# Substitutions in a minibinder against AlkB

The target was alkylated DNA repair dioxygenase AlkB.

Target sequence: MTERFVSRHDEPLTSNDLEICQRALDGILARLKVGKDTEEAQRAAAIIIELYRQGVHQDKQLVELAAVARGVGNPD

Starting binder sequence: SAEQTKQNIVGVINHMLLLAQEKVEEYKATGKLSPERVIQQLENMIKVLGKLVKEMLDENPELSDEQRQEVIDAFDEFEAKVNALIEELRA

Structure prediction before any mutation:
Amino acid sequence: MTERFVSRHDEPLTSNDLEICQRALDGILARLKVGKDTEEAQRAAAIIIELYRQGVHQDKQLVELAAVARGVGNPD
Amino acid sequence: SAEQTKQNIVGVINHMLLLAQEKVEEYKATGKLSPERVIQQLENMIKVLGKLVKEMLDENPELSDEQRQEVIDAFDEFEAKVNALIEELRA
């Protein structure tokens, strides 16, 4: 099974990378009360992976950036 | 390396600008949100990214003063471009 990433970075993510991204996704979905099998979850996951590839490797930072990029419920 | 770290932070800033631009293009194409709500979302992006850029700089003490200034300049450019989008929505 191969899925082609269309980005400036084509390096495959390691299992540690994916674990961080998964934790960030779980955090944003729980915070936003969005189900895993929704298009919103898929868009959040794509944003998280792209931010990770750009160098955001802390799950809390990933969650904050993805949340504001999606414009979901965080008027601080 | 410190240079790679600087390039990574600038890359995050540039990616967030792309997402801000896409948000405005989606608004223009669909009209699903009021312009006031889109503006609020863009302002929130500036605030959150600014906070996180500061945290990323603080987390990387190896960055030189010049490398830190390049990151600050990139964020300032991001803020200026997003504020221009906000002004466009207010017109």
């Amino acid at each position: 099974m191969t899925e082609r990433f269309v980005s400036r970075h084509d390096e495959p993510l390691t299992s540690n990378d994916l674990e961080i991204c998964q934790r960030a996704l779980d955090g944003i979905l729980a915070r936003l009360k969005v189900g895993k099998d929704t298009e919103e979850a898929q868009r959040a996951a794509a944003i998280i992976i792209e931010l990770y590839r750009q160098g955001v490797h802390q799950d809390k930072q990933l969650v904050e950036l993805a949340a504001v990029a999606r414009g979901v419920g965080n008027p601080d | 390396s410190a240079e790679q770290t600087k390039q990574n932070i600038v890359g995050v800033i540039n990616h967030m600008l792309l997402l801000a631009q896409e948000k405005v293009e989606e608004y223009k194409a669909t009209g699903k949100l009021s312009p006031e709500r889109v503006i609020q979302q863009l302002e929130n992006m500036i605030k959150v990214l600014g906070k996180l850029v500061k945290e990323m700089l603080d987390e990387n003490p190896e960055l030189s003063d010049e490398q830190r200034q390049e990151v600050i300049d990139a964020f300032d450019e991001f803020e200026a471009k997003v504020n221009a989008l906000i002004e466009e929505l207010r017109a």

Every structure and binding effect described here was computed rather than measured.

## Step 1: Q41E

The substitution Q41E, in the binder's second helix, was strongly favored by the calculation. Glu41 rested against target Gly71 just as glutamine had, but new contacts appeared elsewhere. Binder Glu26 formed a salt bridge with target Arg70, binder Arg37 hydrogen-bonded to the backbone of Gly71, and binder Met45 reached target Ala69.

The added negative charge may have helped position Arg37, one helical turn away, or suited the neighborhood of the positive Arg70. This design became the incumbent, the best so far and the base for the next substitution.

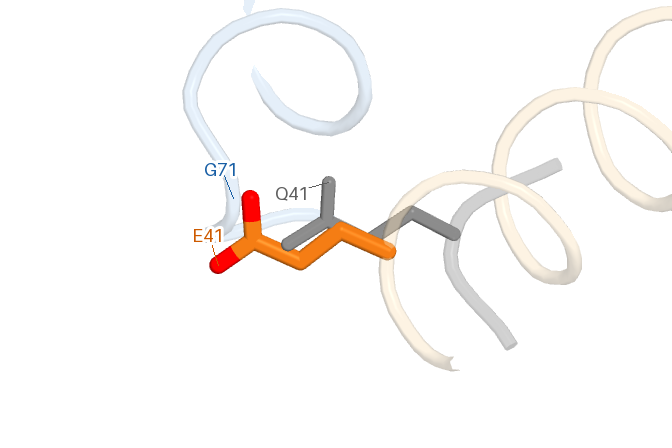
Q41E beside target Gly71, with the old side chain in gray, the new one in orange and the target in blue. The close-ups each come from a single predicted structure, whose polar contacts are dashed; the description keeps to bonds found in a majority of the models.

## Step 2: K51E

Reversing a charge on the second helix with K51E gave a much poorer predicted binder. Lys51 had only grazed target Asp76, while glutamate found no lasting partner, and binder Met45 lost target Ala69. An acid near Asp76 was plausibly repelled where lysine had been weakly attracted. Lys51 stayed.

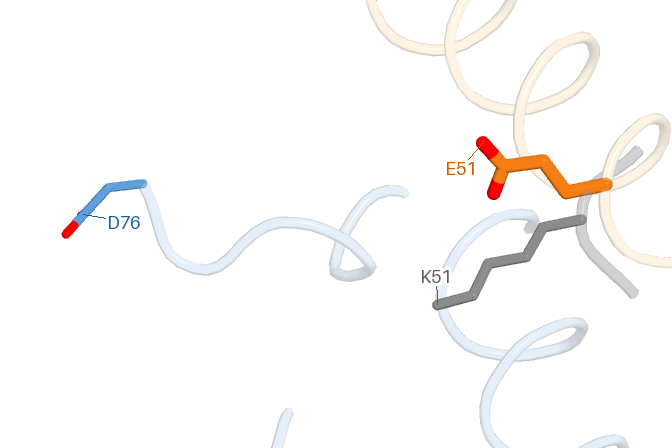
K51E and target Asp76.

## Step 3: H15K

In the first helix, H15K was predicted to destabilize the complex severely. His15 had lain against target Glu50 and Leu51. Lysine kept the contact with Glu50 and added a salt bridge to it, but let go of Leu51. The charge pair apparently could not replace the packing of a flat ring, and the incumbent was unchanged.

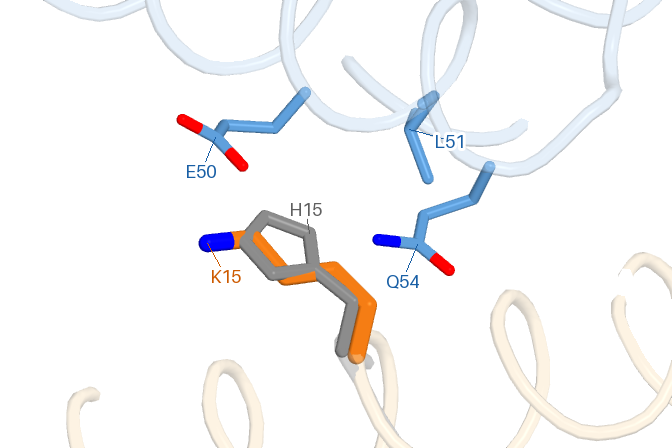
H15K with target Glu50, Leu51 and Gln54.

## Step 4: R37I

The calculation strongly disfavored R37I, on the second helix. Arg37 had donated a hydrogen bond to the backbone of target Gly71, which the short hydrocarbon side chain of isoleucine cannot do. That loss was a plausible cause, although the variant could not be placed reliably enough to read its contacts. Arginine was retained.

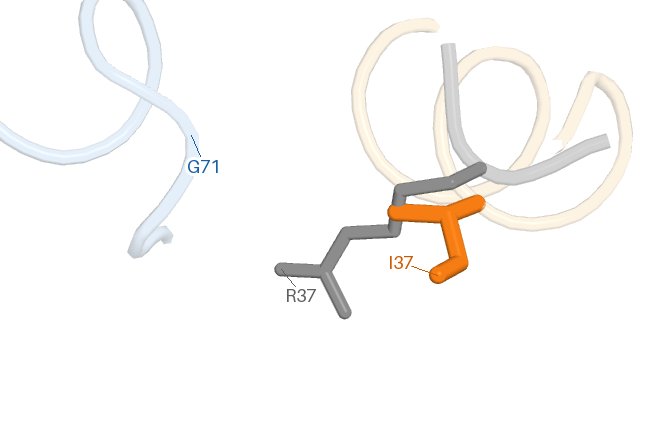
R37I near target Gly71.

## Step 5: E59N

E59N, farther along the second helix, produced a far poorer predicted binder and was dropped. Glu59 had hydrogen-bonded to target Gln58, whereas asparagine, shorter and uncharged, made no persistent contact. The salt bridge from binder Glu26 to target Arg70 also vanished, as did the contact of binder Met45 with target Ala69, suggesting that the binder had shifted as a whole.

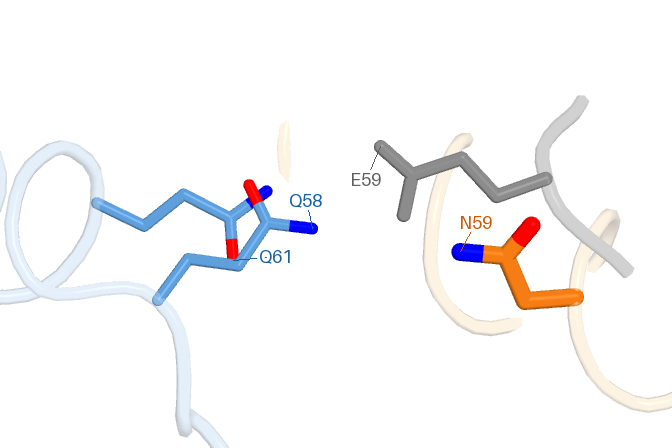
E59N with target Gln58 and Gln61.

## Step 6: H15Q

Placing an amide in the first helix with H15Q was heavily disfavored by the calculation. Glutamine touched target Glu50 and Leu51, as histidine had, so the contacts alone did not explain the result. Together with the lysine variant, it hinted that a rigid ring fitted this surface better than a flexible chain. The incumbent stood.

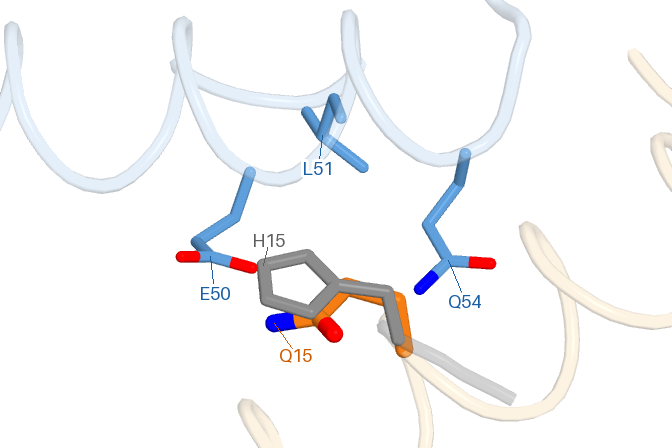
H15Q alongside target Glu50, Leu51 and Gln54.

## Step 7: K47F

K47F, in the second helix, was predicted to destabilize the complex greatly and was set aside. Lys47 had leaned on target Pro75, in a loop at the end of the target sequence. Aromatic rings often stack well on proline, but this variant yielded no trustworthy bound arrangement. Either the extra bulk or the lost charge could have been responsible.

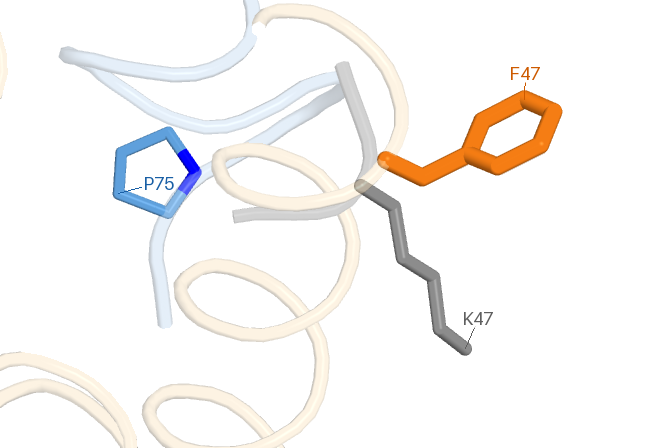
K47F next to target Pro75.

## Step 8: N8Y

A much poorer predicted binder came from N8Y, early in the first helix. In the incumbent, Asn8 hydrogen-bonded to target Arg8. The model with tyrosine was too uncertain to show what replaced that bond, though a large ring may have been a poor geometric match for a site held by a small amide. Asn8 remained.

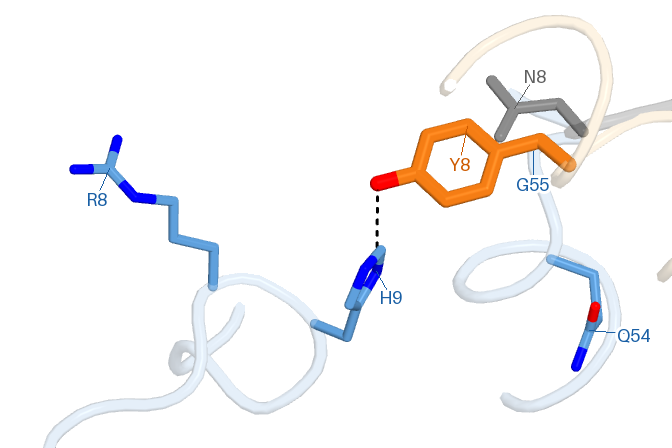
N8Y among target Arg8, His9, Gln54 and Gly55.

## Step 9: E59T

E59T was strongly disfavored by the calculation and was discarded. Threonine gave up the hydrogen bond from this second-helix position to target Gln58 without finding another partner, and binder Met45 again parted from target Ala69. Both threonine and asparagine can form hydrogen bonds, so what they lacked was probably the reach of glutamate, its charge, or both.

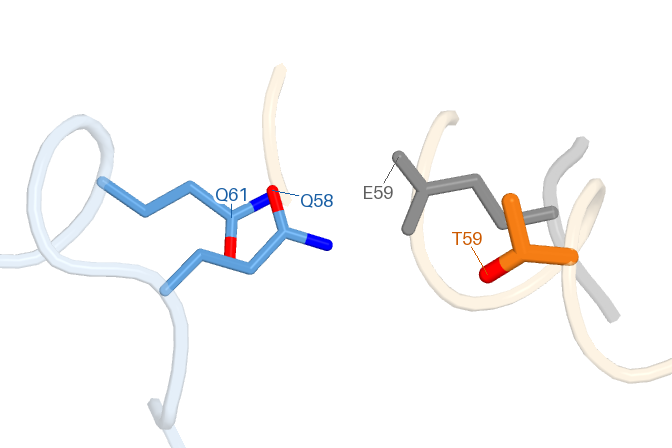
E59T near target Gln58 and Gln61.

## Step 10: G11H

Adding a side chain to the first helix with G11H was predicted to be highly destabilizing to the complex. Gly11 had just brushed target Gln54, and the histidine variant had no dependable placement on the target. There may have been too little room for a ring where the proteins approached each other. The incumbent kept its glycine.

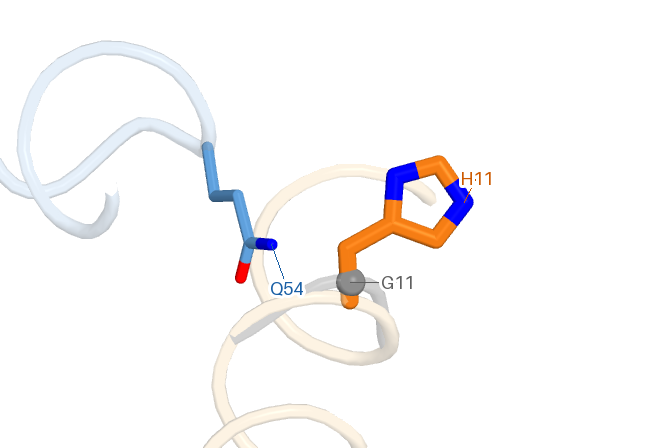
G11H and target Gln54.

## Step 11: N8D

N8D also made a far poorer predicted binder and was not kept. Aspartate might have turned the hydrogen bond between binder Asn8 and target Arg8 into a salt bridge, but no reliable structure emerged, leaving the result unexplained. With both a larger residue and a similarly sized acid disfavored, this first-helix site seemed to prefer a small, neutral side chain.

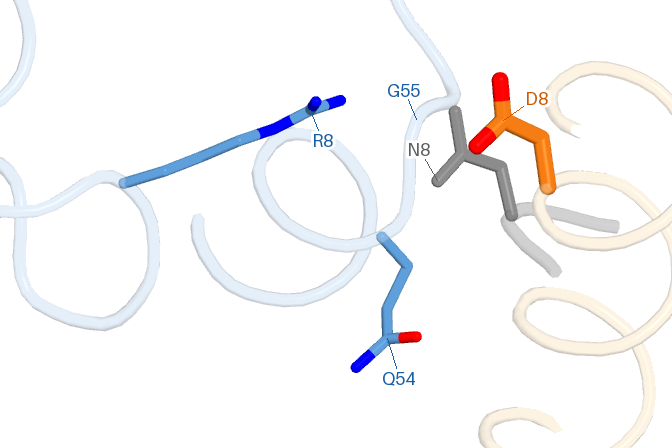
N8D with target Arg8, Gln54 and Gly55.

## Step 12: L52M

L52M, on the second helix, was predicted to stabilize the complex. Methionine lay against target Gln61 and Leu65, the same partners leucine had, while binder Val48 lost its contact with target Glu64. No new contact accounted for the gain, but an unbranched, flexible hydrophobic chain may have settled more comfortably on the target helix. The new incumbent carried Q41E and L52M.

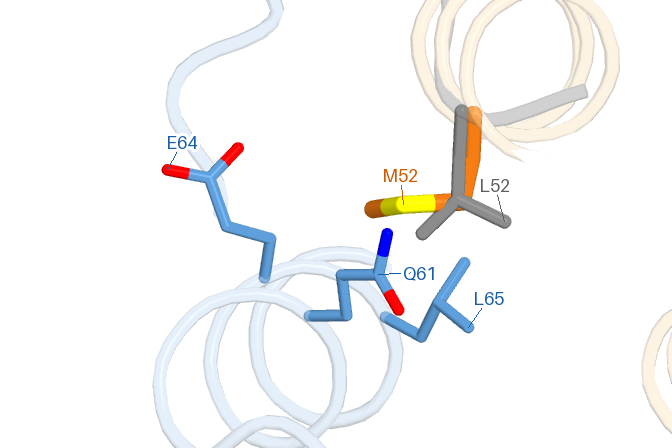
L52M with target Gln61, Glu64 and Leu65.

## Step 13: V48E

The calculation heavily disfavored V48E, also on the second helix. Val48 had nestled against target Val68 and Pro75, and glutamate held only Val68. Binder Met16 picked up target Val68 and Ala69, but binder Val12, Asn44 and Met45 lost target Val56, Pro75 and Ala69, respectively. Pushing a charge onto a nonpolar patch, close to the target's acidic Glu64, probably unsettled the interface. Valine stayed.

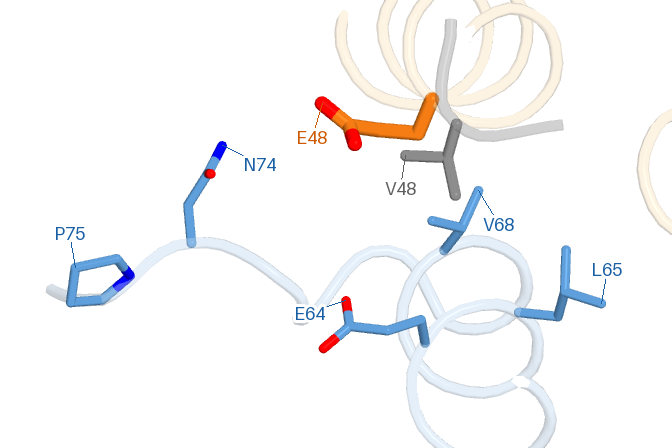
V48E among target Glu64, Leu65, Val68, Asn74 and Pro75.

## Step 14: R37Q

With R37Q, the design became a much poorer predicted binder, so the incumbent held. Glutamine lost the hydrogen bond to the backbone of target Gly71 and had no stable contact of its own. Binder His15 gained target Leu51 and binder Met52 gained target Glu64, while binder Met45 lost target Ala69. Since neither isoleucine nor polar glutamine could stand in, the length and charge of arginine likely mattered.

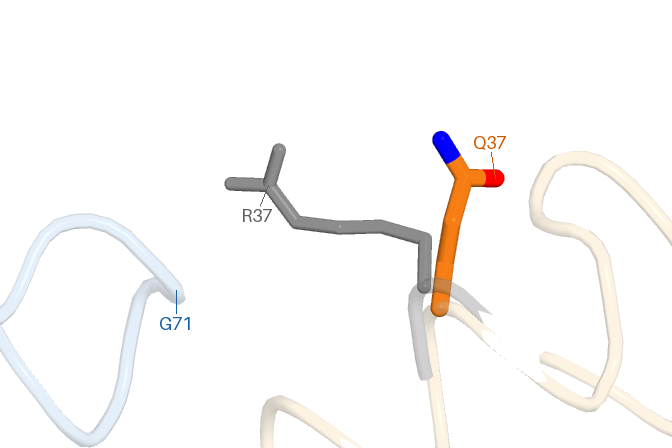
R37Q beside target Gly71.

## Step 15: H15Y

H15Y was favored by the calculation. In the incumbent of the time, His15 touched only target Glu50, whereas tyrosine extended from the first helix across target Ile47, Glu50 and Leu51. This fitted the lysine and glutamine results: the site appeared to reward a flat ring, and a larger one covered more nonpolar surface. H15Y joined Q41E and L52M in the incumbent.

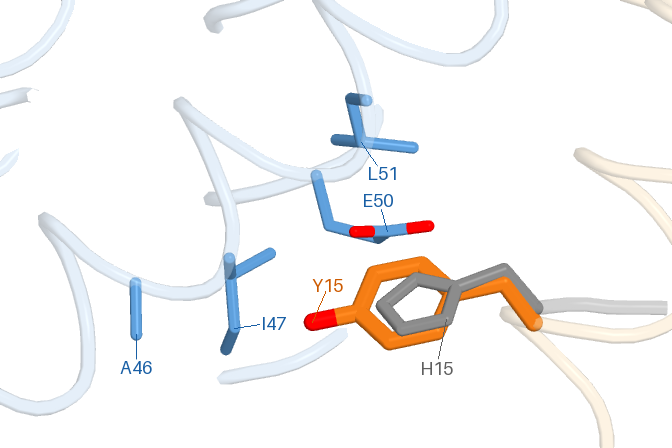
H15Y with target Ala46, Ile47, Glu50 and Leu51.

## Step 16: L19M

One turn along the first helix, L19M was predicted to destabilize the complex sharply. Methionine kept leucine's contact with target Ile47 and added target Ala69. However, binder Met45 lost Ala69, and binder Lys47 and Val48 both came away from target Pro75. The longer chain may have displaced Met45 and nudged the second helix, so the exchange that had helped at position 52 was not adopted here.

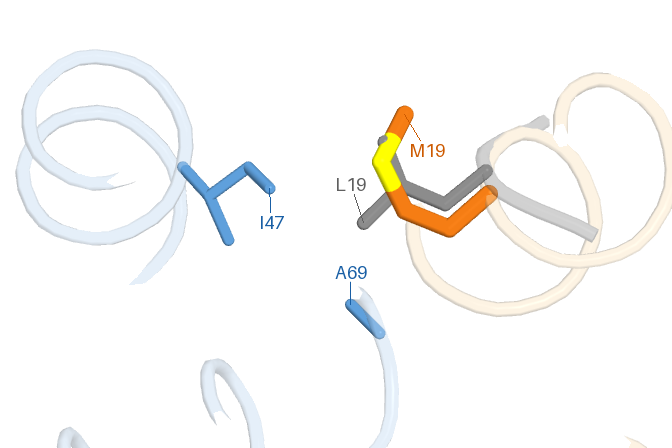
L19M with target Ile47 and Ala69.

## Step 17: N44S

N44S, on the second helix, left the predicted stability of the complex essentially unchanged. Serine sat against target Pro75 as asparagine had, suggesting that a small polar residue was enough and the amide was dispensable. With no clear gain, the incumbent kept Asn44.

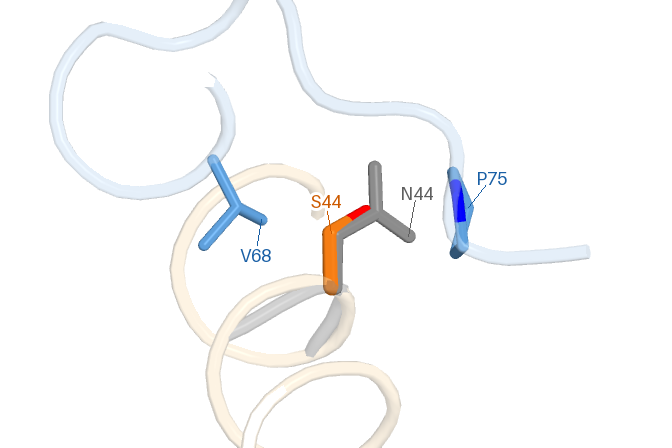
N44S near target Val68 and Pro75.

## Step 18: N44F

At the same position, N44F gave a poorer predicted binder and was left out. Where asparagine had touched only target Pro75, phenylalanine also reached Val68, Gly73 and Asn74. Yet binder Lys47 and Val48 lost Pro75, and binder Glu59 lost its hydrogen bond to target Gln58. The bulky ring seemed to win its contacts at the expense of other residues.

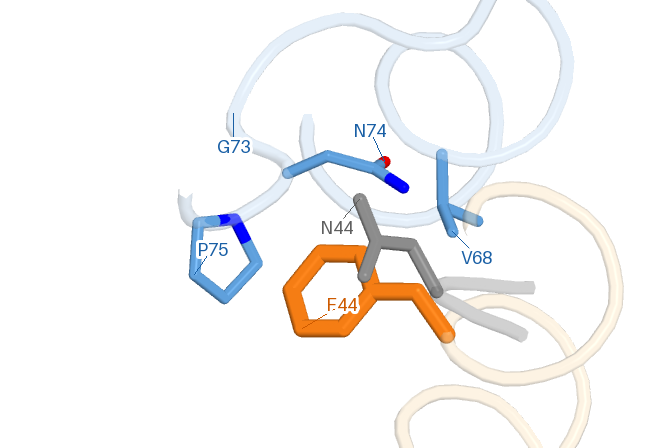
N44F among target Val68, Gly73, Asn74 and Pro75.

## Step 19: E26L

E26L, in the first helix, was strongly disfavored by the calculation and was not carried forward. Neither Glu26 in this incumbent nor its leucine replacement touched the target consistently, so direct contacts offered little explanation, though binder Met45 lost target Ala69. Given its earlier salt bridge with target Arg70, Glu26 may still have supplied attraction at a distance.

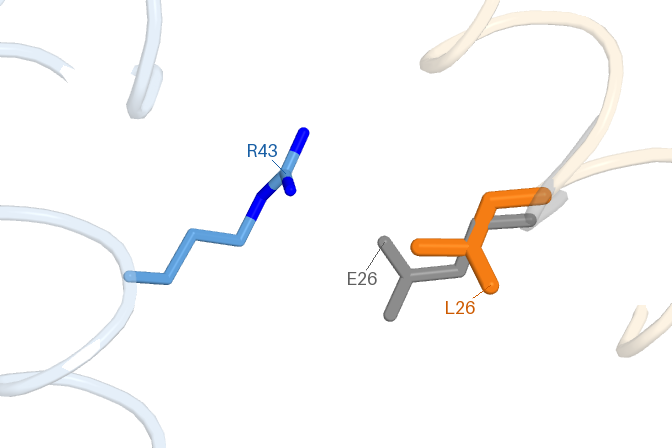
E26L and target Arg43.

## The final design: Q41E, L52M and H15Y

The best design overall was the incumbent from step 15, carrying Q41E, L52M and H15Y. It was a far better predicted binder than the starting design, and its interface was modelled with confidence.

Final binder sequence: SAEQTKQNIVGVINYMLLLAQEKVEEYKATGKLSPERVIQELENMIKVLGKMVKEMLDENPELSDEQRQEVIDAFDEFEAKVNALIEELRA

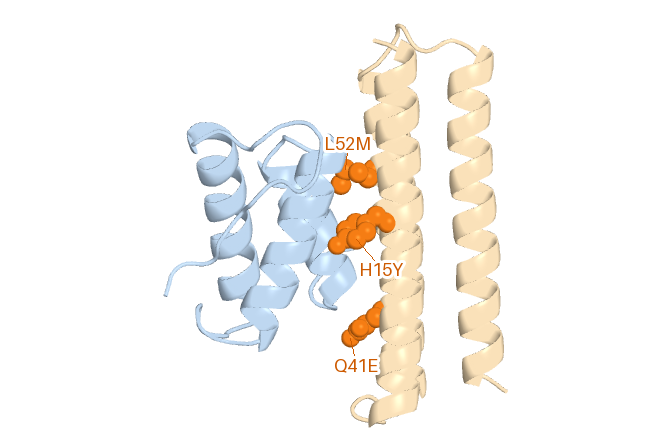
The whole final complex, with the target in pale blue, the binder in pale orange and the side chains from Q41E, L52M and H15Y as orange spheres.

## What this target wants from a binder

The predictions favored a mostly nonpolar face spread over two binder helices. On the first, aromatic Tyr15 covered target Ile47, Glu50 and Leu51, with binder Leu19 on Ile47 and binder Met16 on target Leu65. On the second, Met45 and Val48 covered target Val68, Ala69 and Pro75, and the binder's flexible Met52 met target Gln61 and Leu65.

Around that face, the calculation preferred long, charged binder side chains: Arg37 and Glu41 at target Gly71, Lys47 at target Pro75, and Glu59 at target Gln58. It also favored keeping binder Glu26 and Lys51 despite their scant direct contact. Small residues suited binder positions 8, 11 and 44, with asparagine at 8, glycine at 11, and asparagine or serine at 44.

The predictions argued against rings at binder positions 8, 11, 44 and 47, acids at 8, 48 and 51, flexible polar chains at 15, methionine at 19, and shorter side chains at 37 and 59. Many disfavored substitutions also separated binder Met45 from target Ala69, and a contact gained at one position often failed to help when others were lost across the interface.